A tryptophan is the landmark of this site. It sits on a helix of the target, a DUF6455 domain-containing protein from a Hyphomicrobiaceae bacterium, among mostly greasy neighbors with a few charged residues at the edge. The binder is an 87-residue minibinder that lays two of its helices, helix 2 and helix 3, against this surface.

Target sequence: MTRPMVDRPMVDHVAQRERRLIDLITRLGVNISRFTRADHGTMFAKASWNCICCTHPDVCLDWITRRTAGEPAVPPRFCPNCELLRDFVGFPMN
Starting binder sequence: DKFEELREVASRFREIRKSAEENPSEAAYELYELIKENSELLNYYLNIILSGDSSSEETKFAQDLLSEIFGFYFLMRIKFPDLFDSQ

In silico complex, binder last:
């Protein structure tokens, strides 16, 4: 069942999706400072919006909760940022 | 007219983002207040966008603006976590 409307006030929804995005990229080993500066901040804005609009918040939470530090840094296919994040997890710039 | 109200929010957001160059913590507070003061308007457009509504000029403007507002908001929360930790 797809819910087109937010179940909670906008502020709570946005805060939840912020936490999901940050948790997910942290689990993937993405350098947050590099990601937030990419393309003059527009990459982060796009990723944030994709996460706010995402229809898989429960699958995302489950993925984040059940990962361990030793697992490969592969963006999950359910994530609308999957393709975007691939460039940041496979690139050896630190 | 909600669209006109949204354009006014866009104008205020642009001022806040510009002021962040000189006083980023004040801009972060002003951004929080802008979102809080316009939460019903922003929620209205967010719900339209999440429902998969048409790609009208109004909807496209709202998508661009909300993505910028929340992208900047997330950035401010990362850069100034102490400002937002009590929320």
């Amino acid at each position: 069942m797809t819910r087109p409307m937010v179940d909670r006030p906008m502020v709570d929804h946005v805060a939840q999706r912020e936490r999901r995005l940050i948790d997910l990229i942290t689990r993937l080993g993405v350098n947050i400072s590099r990601f937030t500066r990419a393309d003059h901040g527009t990459m982060f804005a796009k990723a944030s919006w994709n996460c706010i609009c995402c229809t898989h918040p429960d699958v995302c939470l489950d993925w984040i909760t059940r990962r361990t530090a030793g697992e490969p840094a592969v963006p999950p296919r359910f994530c609308p940022n999957c393709e975007l994040l691939r460039d940041f997890v496979g690139f050896p710039m630190n | 007219d909600k669209f006109e109200e949204l354009r006014e929010v866009a104008s205020r957001f642009r001022e806040i983002r510009k002021s962040a160059e000189e006083n980023p913590s004040e801009a972060a507070y002003e951004l929080y207040e802008l979102i809080k003061e316009n939460s019903e308007l922003l929620n209205y457009y967010l719900n339209i966008i999440l429902s998969g509504d048409s790609s009208s000029e109004e909807t496209k403007f709202a998508q661009d603006l909300l993505s910028e507002i929340f992208g900047f908001y997330f950035l401010m929360r990362i850069k100034f976590p102490d400002l937002f930790d009590s929320q």

The tryptophan is W49. In the starting design, the binder's L46, I49, Q63, L66 and S67 all rested against it. Binder F70 and F74 filled the greasy ground around target M10, V14, F44 and I52, while binder R77 formed a salt bridge with target E18. Every structure and every outcome below was computed, not measured in a laboratory. Each candidate was built from the current lead, which at first was the starting design.

The first candidate was S39W + L66H + G71L. On the binder, S39 sat lightly near target M10, L66 lay against W49, and G71 just reached F44, A45 and S48. Introduced into the current lead, the trio was predicted to produce a large loss in binding, so the lead stood. The model found no placement it could trust, leaving no new contacts to read. Trading greasy L66 for a more polar histidine beside W49 may have contributed, but the three mutations cannot be separated.

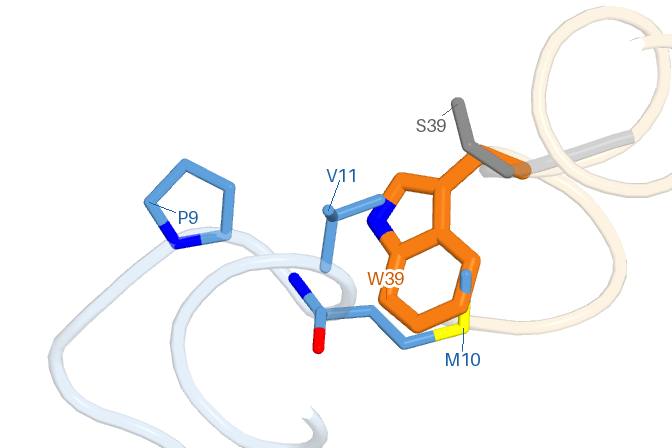
S39W in close-up, laid onto the earlier design's pose, with the old side chain gray, the new one orange and the target's P9, M10 and V11 blue. In every panel, a dashed line is a polar contact in that particular model; only those that persist from model to model count as bonds in the text.

Next came L46V + F70Y + F74N. Binder L46 covered W49, F70 touched M10, V14 and I52, and F74 reached across V14, R17, E18, F44, S48 and I52. Predicted affinity was plainly diminished versus the current lead, which was kept. No reliable pose emerged. One plausible cause is F74N, which put a small polar group where a large greasy ring had been.

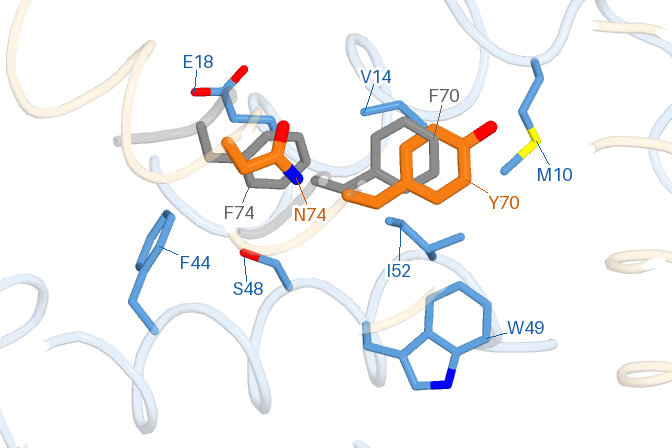
F70Y and F74N in close-up, with target residues including M10, V14, F44, W49 and I52.

The candidate L66I + S67A + R77M altered two binder residues resting on W49, plus the arginine paired with target E18. The combination seemed to hurt badly, by prediction, and was dropped. The modelled complex was too uncertain to show replacement contacts. Methionine can offer E18 neither a charge nor a hydrogen bond, which may be part of the story.

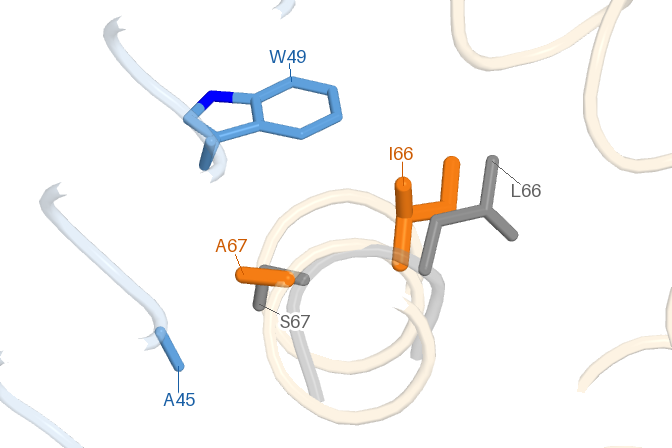
L66I and S67A in close-up, with the target's A45 and W49.

In L50K + S51N + F70A, binder L50 had packed against target C53, S51 had no steady contact with the target, and F70 had covered M10, V14 and I52. Introduced into the current lead, this set was predicted to produce a large loss in binding, and the lead was unchanged. Again the pose could not be relied on. F70A strips away a whole aromatic ring, probably leaving greasy target surface uncovered, though L50K may also have mattered.

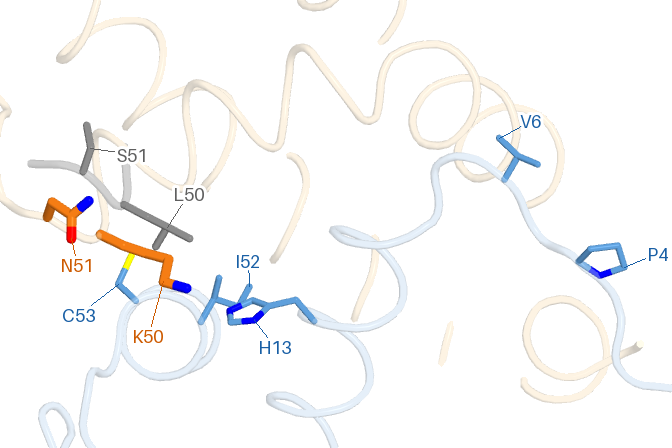
L50K and S51N in close-up, with target residues including H13, I52 and C53.

The candidate L46E + S51M + F74L returned to binder L46, on W49, and F74, with its broad set of contacts; S51 still touched nothing steadily. Predicted affinity fell far below that of the current lead, which stayed in place. No dependable arrangement was found. L46E would put a negative charge against a greasy patch, a likely cost, but the grouping hides each mutation's share.

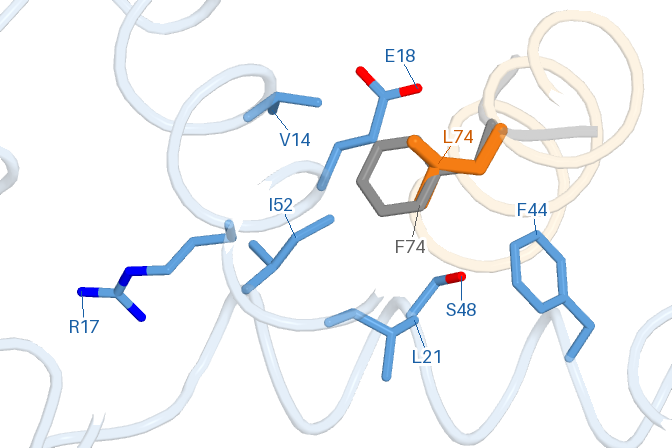
F74L in close-up, laid onto the earlier design's pose, with target residues including V14, E18, F44 and I52.

L66A + G71N + F74K changed three helix 3 positions: L66 on W49, G71 at the fringe of F44, A45 and S48, and F74 over much of the same area and beyond. The change seemed to hurt, with a large predicted drop, and was not carried forward. The model could not place the complex with confidence. Alanine is much smaller than leucine, so L66A may have left W49 poorly covered.

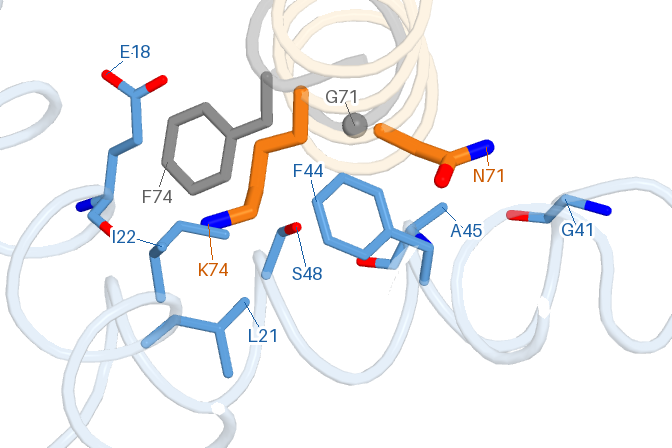
G71N and F74K in close-up, laid onto the earlier design's pose, with target residues including E18, F44, A45 and S48.

The candidate F70D + F74V + I78M touched three greasy binder residues: F70 on M10, V14 and I52, F74 on its wide patch, and I78 on target I22 and F44. Introduced into the current lead, it was predicted to produce a plain loss in binding, so the lead remained. Contacts could not be read from so doubtful a pose. A charged aspartate in place of F70, among greasy target residues, is a reasonable suspect.

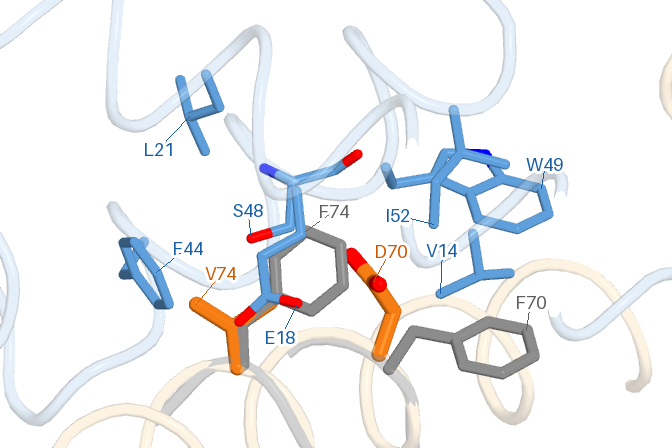
F70D and F74V in close-up, laid onto the earlier design's pose, with target residues including V14, F44, W49 and I52.

S39Q + R77N paired the binder serine lying loosely by M10 with the arginine bridged to E18. Predicted affinity was about level with the current lead, and the pair was not adopted. The binder shifted somewhat. Q39 sat lightly near P9, M10 and V11, L46 gained contact with H13, and N77 still packed on E18 and formed a hydrogen bond with it. That surviving polar link may have offset the lost charge.

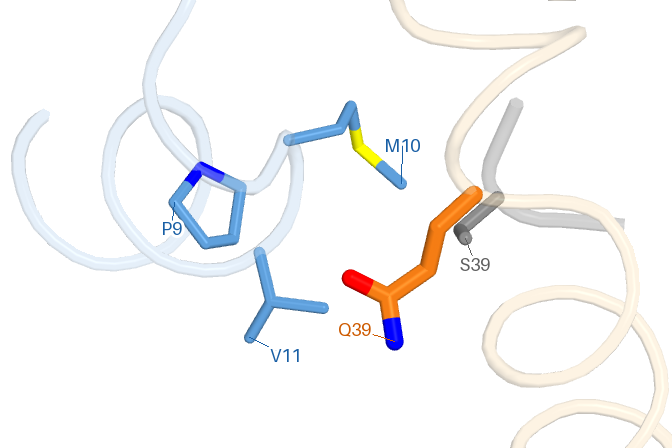
S39Q in close-up, with the target's P9, M10 and V11.

N43F stood alone. Binder N43, on helix 2, had packed against target M10. The change seemed to help, with a large predicted gain, and N43F was carried forward into a new lead. F43 now covered P9, M10 and H13. The pose moved too: binder K36 and S39 came against target R8, K36 despite its like charge, while L46 and I49 lost W49 and F74 lost R17. The larger aromatic side chain probably covered this greasy edge better than asparagine.

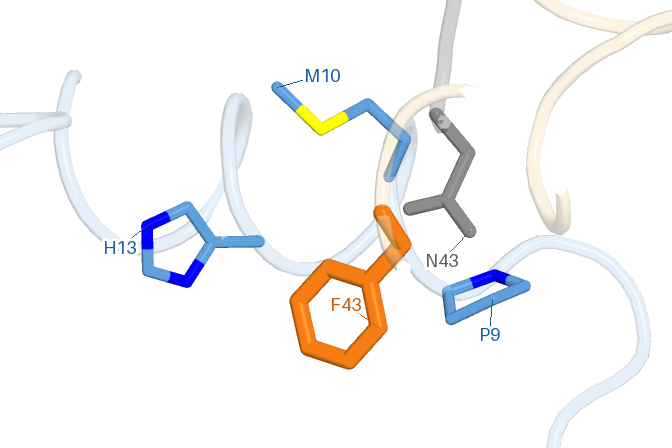
N43F in close-up, with the target's P9, M10 and H13.

On that new lead came L50M + S67E + F72Y. Binder L50 packed on C53, S67 on W49, and F72 touched nothing on the target. Introduced into the current lead, the set was predicted to produce a gain in binding, and all three mutations were kept. M50 held C53 and added T55, E67 stayed on W49, and Y72 remained without contact. K36 let go of R8, and I78 of T36. Methionine's longer, flexible chain may explain the added reach, but the credit cannot be divided.

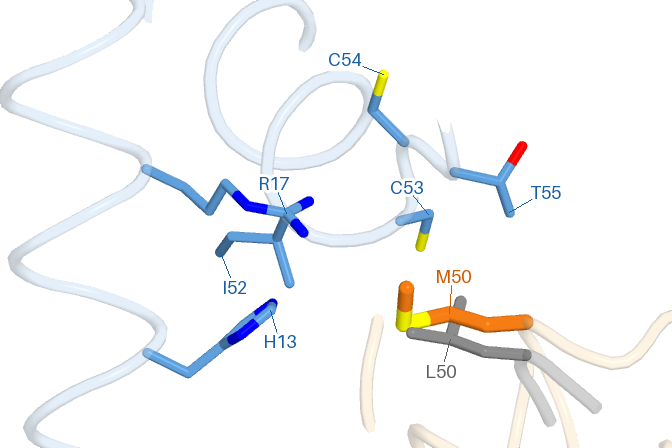
L50M in close-up, with target residues including I52, C53 and T55.

E37D + L46F combined a binder position with no steady contact and L46, which now touched M10, H13 and I52. Predicted affinity was diminished versus the current lead, which was retained. F46 actually gained W49 and C53, and L75 and R77 picked up contacts as well. In exchange, F43 lost H13, M50 lost T55 and F70 lost W49. The bulkier ring may have pushed its neighbors out of good positions.

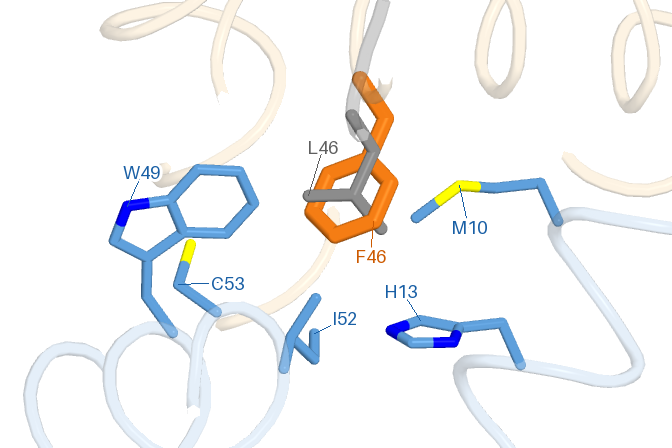
L46F in close-up, with the target's M10, H13, W49, I52 and C53.

F74V + K79R revisited binder F74, now on V14, E18, F44, A45, S48 and I52, along with K79, which had no steady contact. The change seemed to help, by prediction, and both mutations were carried forward. V74 kept only F44, A45 and S48. Elsewhere Y32 met V11, I35 met M10 and K36 met R8, while S39 lost R8 and its hydrogen bond to the backbone of V11, and E40 lost P9. A smaller side chain may have eased crowding, but the contacts do not settle the matter.

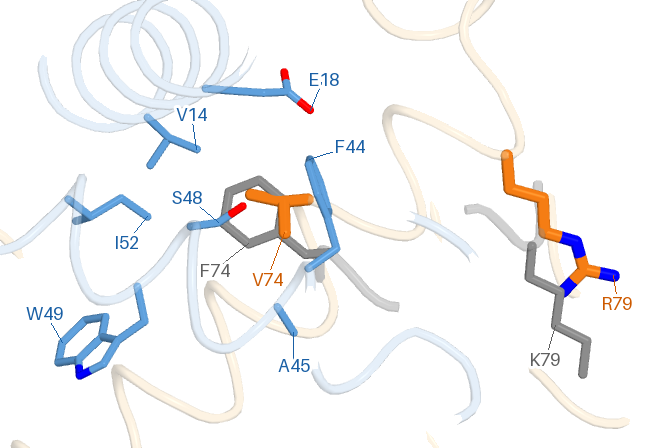
F74V and K79R in close-up, with target residues including V14, E18, F44, A45 and S48.

L46F was then tried by itself, on a lead whose L46 touched M10, W49 and I52. Introduced there, it was predicted to produce a plain loss in binding, and L46 was kept. F46 held all three contacts and added H13, and S39 reached R8, yet I35 and L42 both lost M10 and S39 lost P9. With no partner mutation to blame, the extra bulk itself looks like the problem.

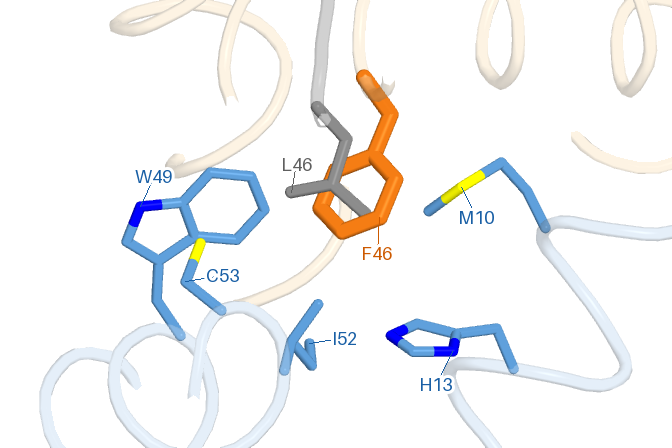
L46F in close-up, with the target's M10, H13, W49, I52 and C53.

E67D + L75D took the binder glutamate on W49 and the leucine packed against target G41 and A45. Predicted affinity dropped far below the current lead, which was left as it was. No trustworthy pose came back. L75D exchanged a greasy side chain for a charged one, a probable cost, though E67D cannot be cleared.

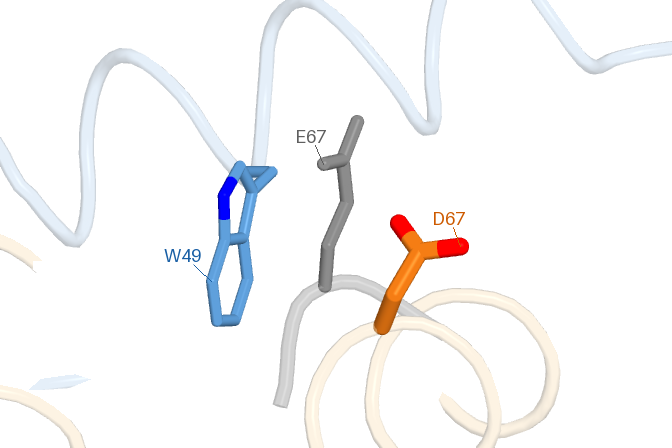
E67D in close-up, with the target's W49.

L65A trimmed a helix 3 leucine that had no steady contact with the target. The change seemed to do nothing to predicted binding, and it was not adopted. A65 made no steady contact either, which fits a position facing away from the interface.

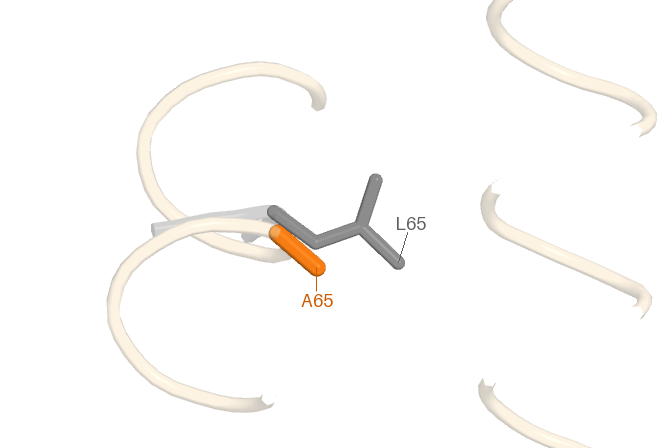
L65A in close-up, with no target residue close enough to be drawn.

L66W + E67D altered two neighboring binder residues that both rested on W49. Introduced into the current lead, the pair was predicted to produce a large loss in binding, and the lead held. The model gave no arrangement worth interpreting. Tryptophan may be too large for the space L66 fills, though E67D came with it.

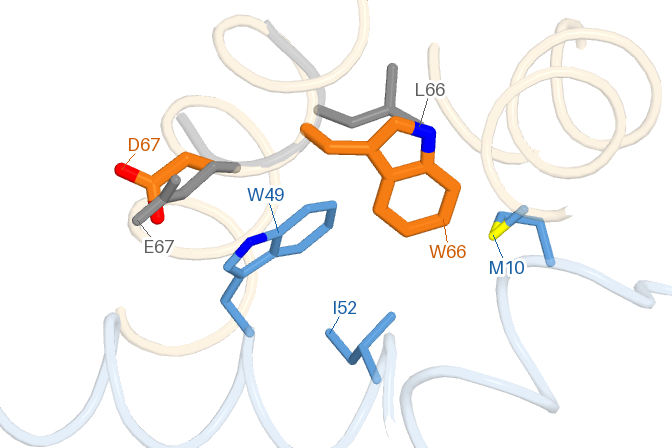
L66W and E67D in close-up, laid onto the earlier design's pose, with the target's M10, W49 and I52.

The best design overall was therefore the lead set by F74V + K79R, which also carries N43F, L50M, S67E and F72Y. Its predicted binding is far better than the starting design's, and its modelled interface is confident.

Final binder sequence: DKFEELREVASRFREIRKSAEENPSEAAYELYELIKENSELLFYYLNIIMSGDSSSEETKFAQDLLEEIFGYYVLMRIRFPDLFDSQ

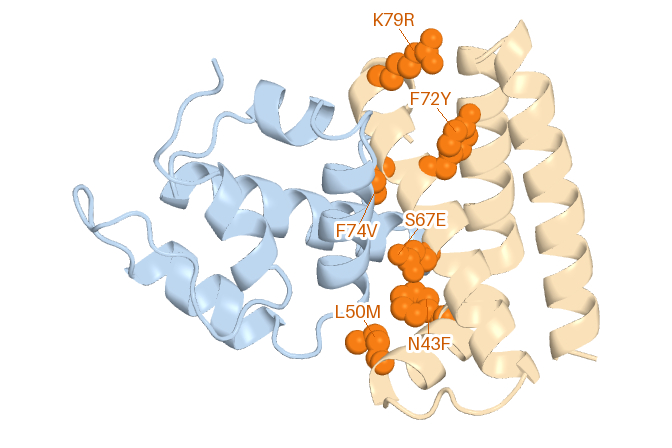
The whole final complex, with the target pale blue, the binder pale orange and the side chains that differ from the start shown as orange spheres.

What does this target want? The predictions favor a greasy helix 2 face, with I35, L42, F43 and L46 around target M10, and I49 on W49. An aromatic residue at 43 has the clearest support, since N43F was tested alone. Position 46 favors leucine: phenylalanine lost ground even alone, and valine and glutamate appeared only in losing groups. At 50, methionine came in a winning group and lysine in a losing one.

On helix 3, L66 belongs against W49; histidine, isoleucine, alanine and tryptophan all fell in losing combinations. F70 likewise looks best left as a full, uncharged phenylalanine. Position 74 suits valine in the final setting, although valine also sat in one losing group, as did asparagine, leucine and lysine. Glutamate at 67 and leucine at 75 are the safer choices, with the doubt that comes from grouped mutations. Near E18, position 77 should keep a polar partner: arginine gives a salt bridge, and asparagine held level alongside S39Q. Above all, the predictions advise against placing charge in the greasy center, or adding bulk where the helices already fit closely.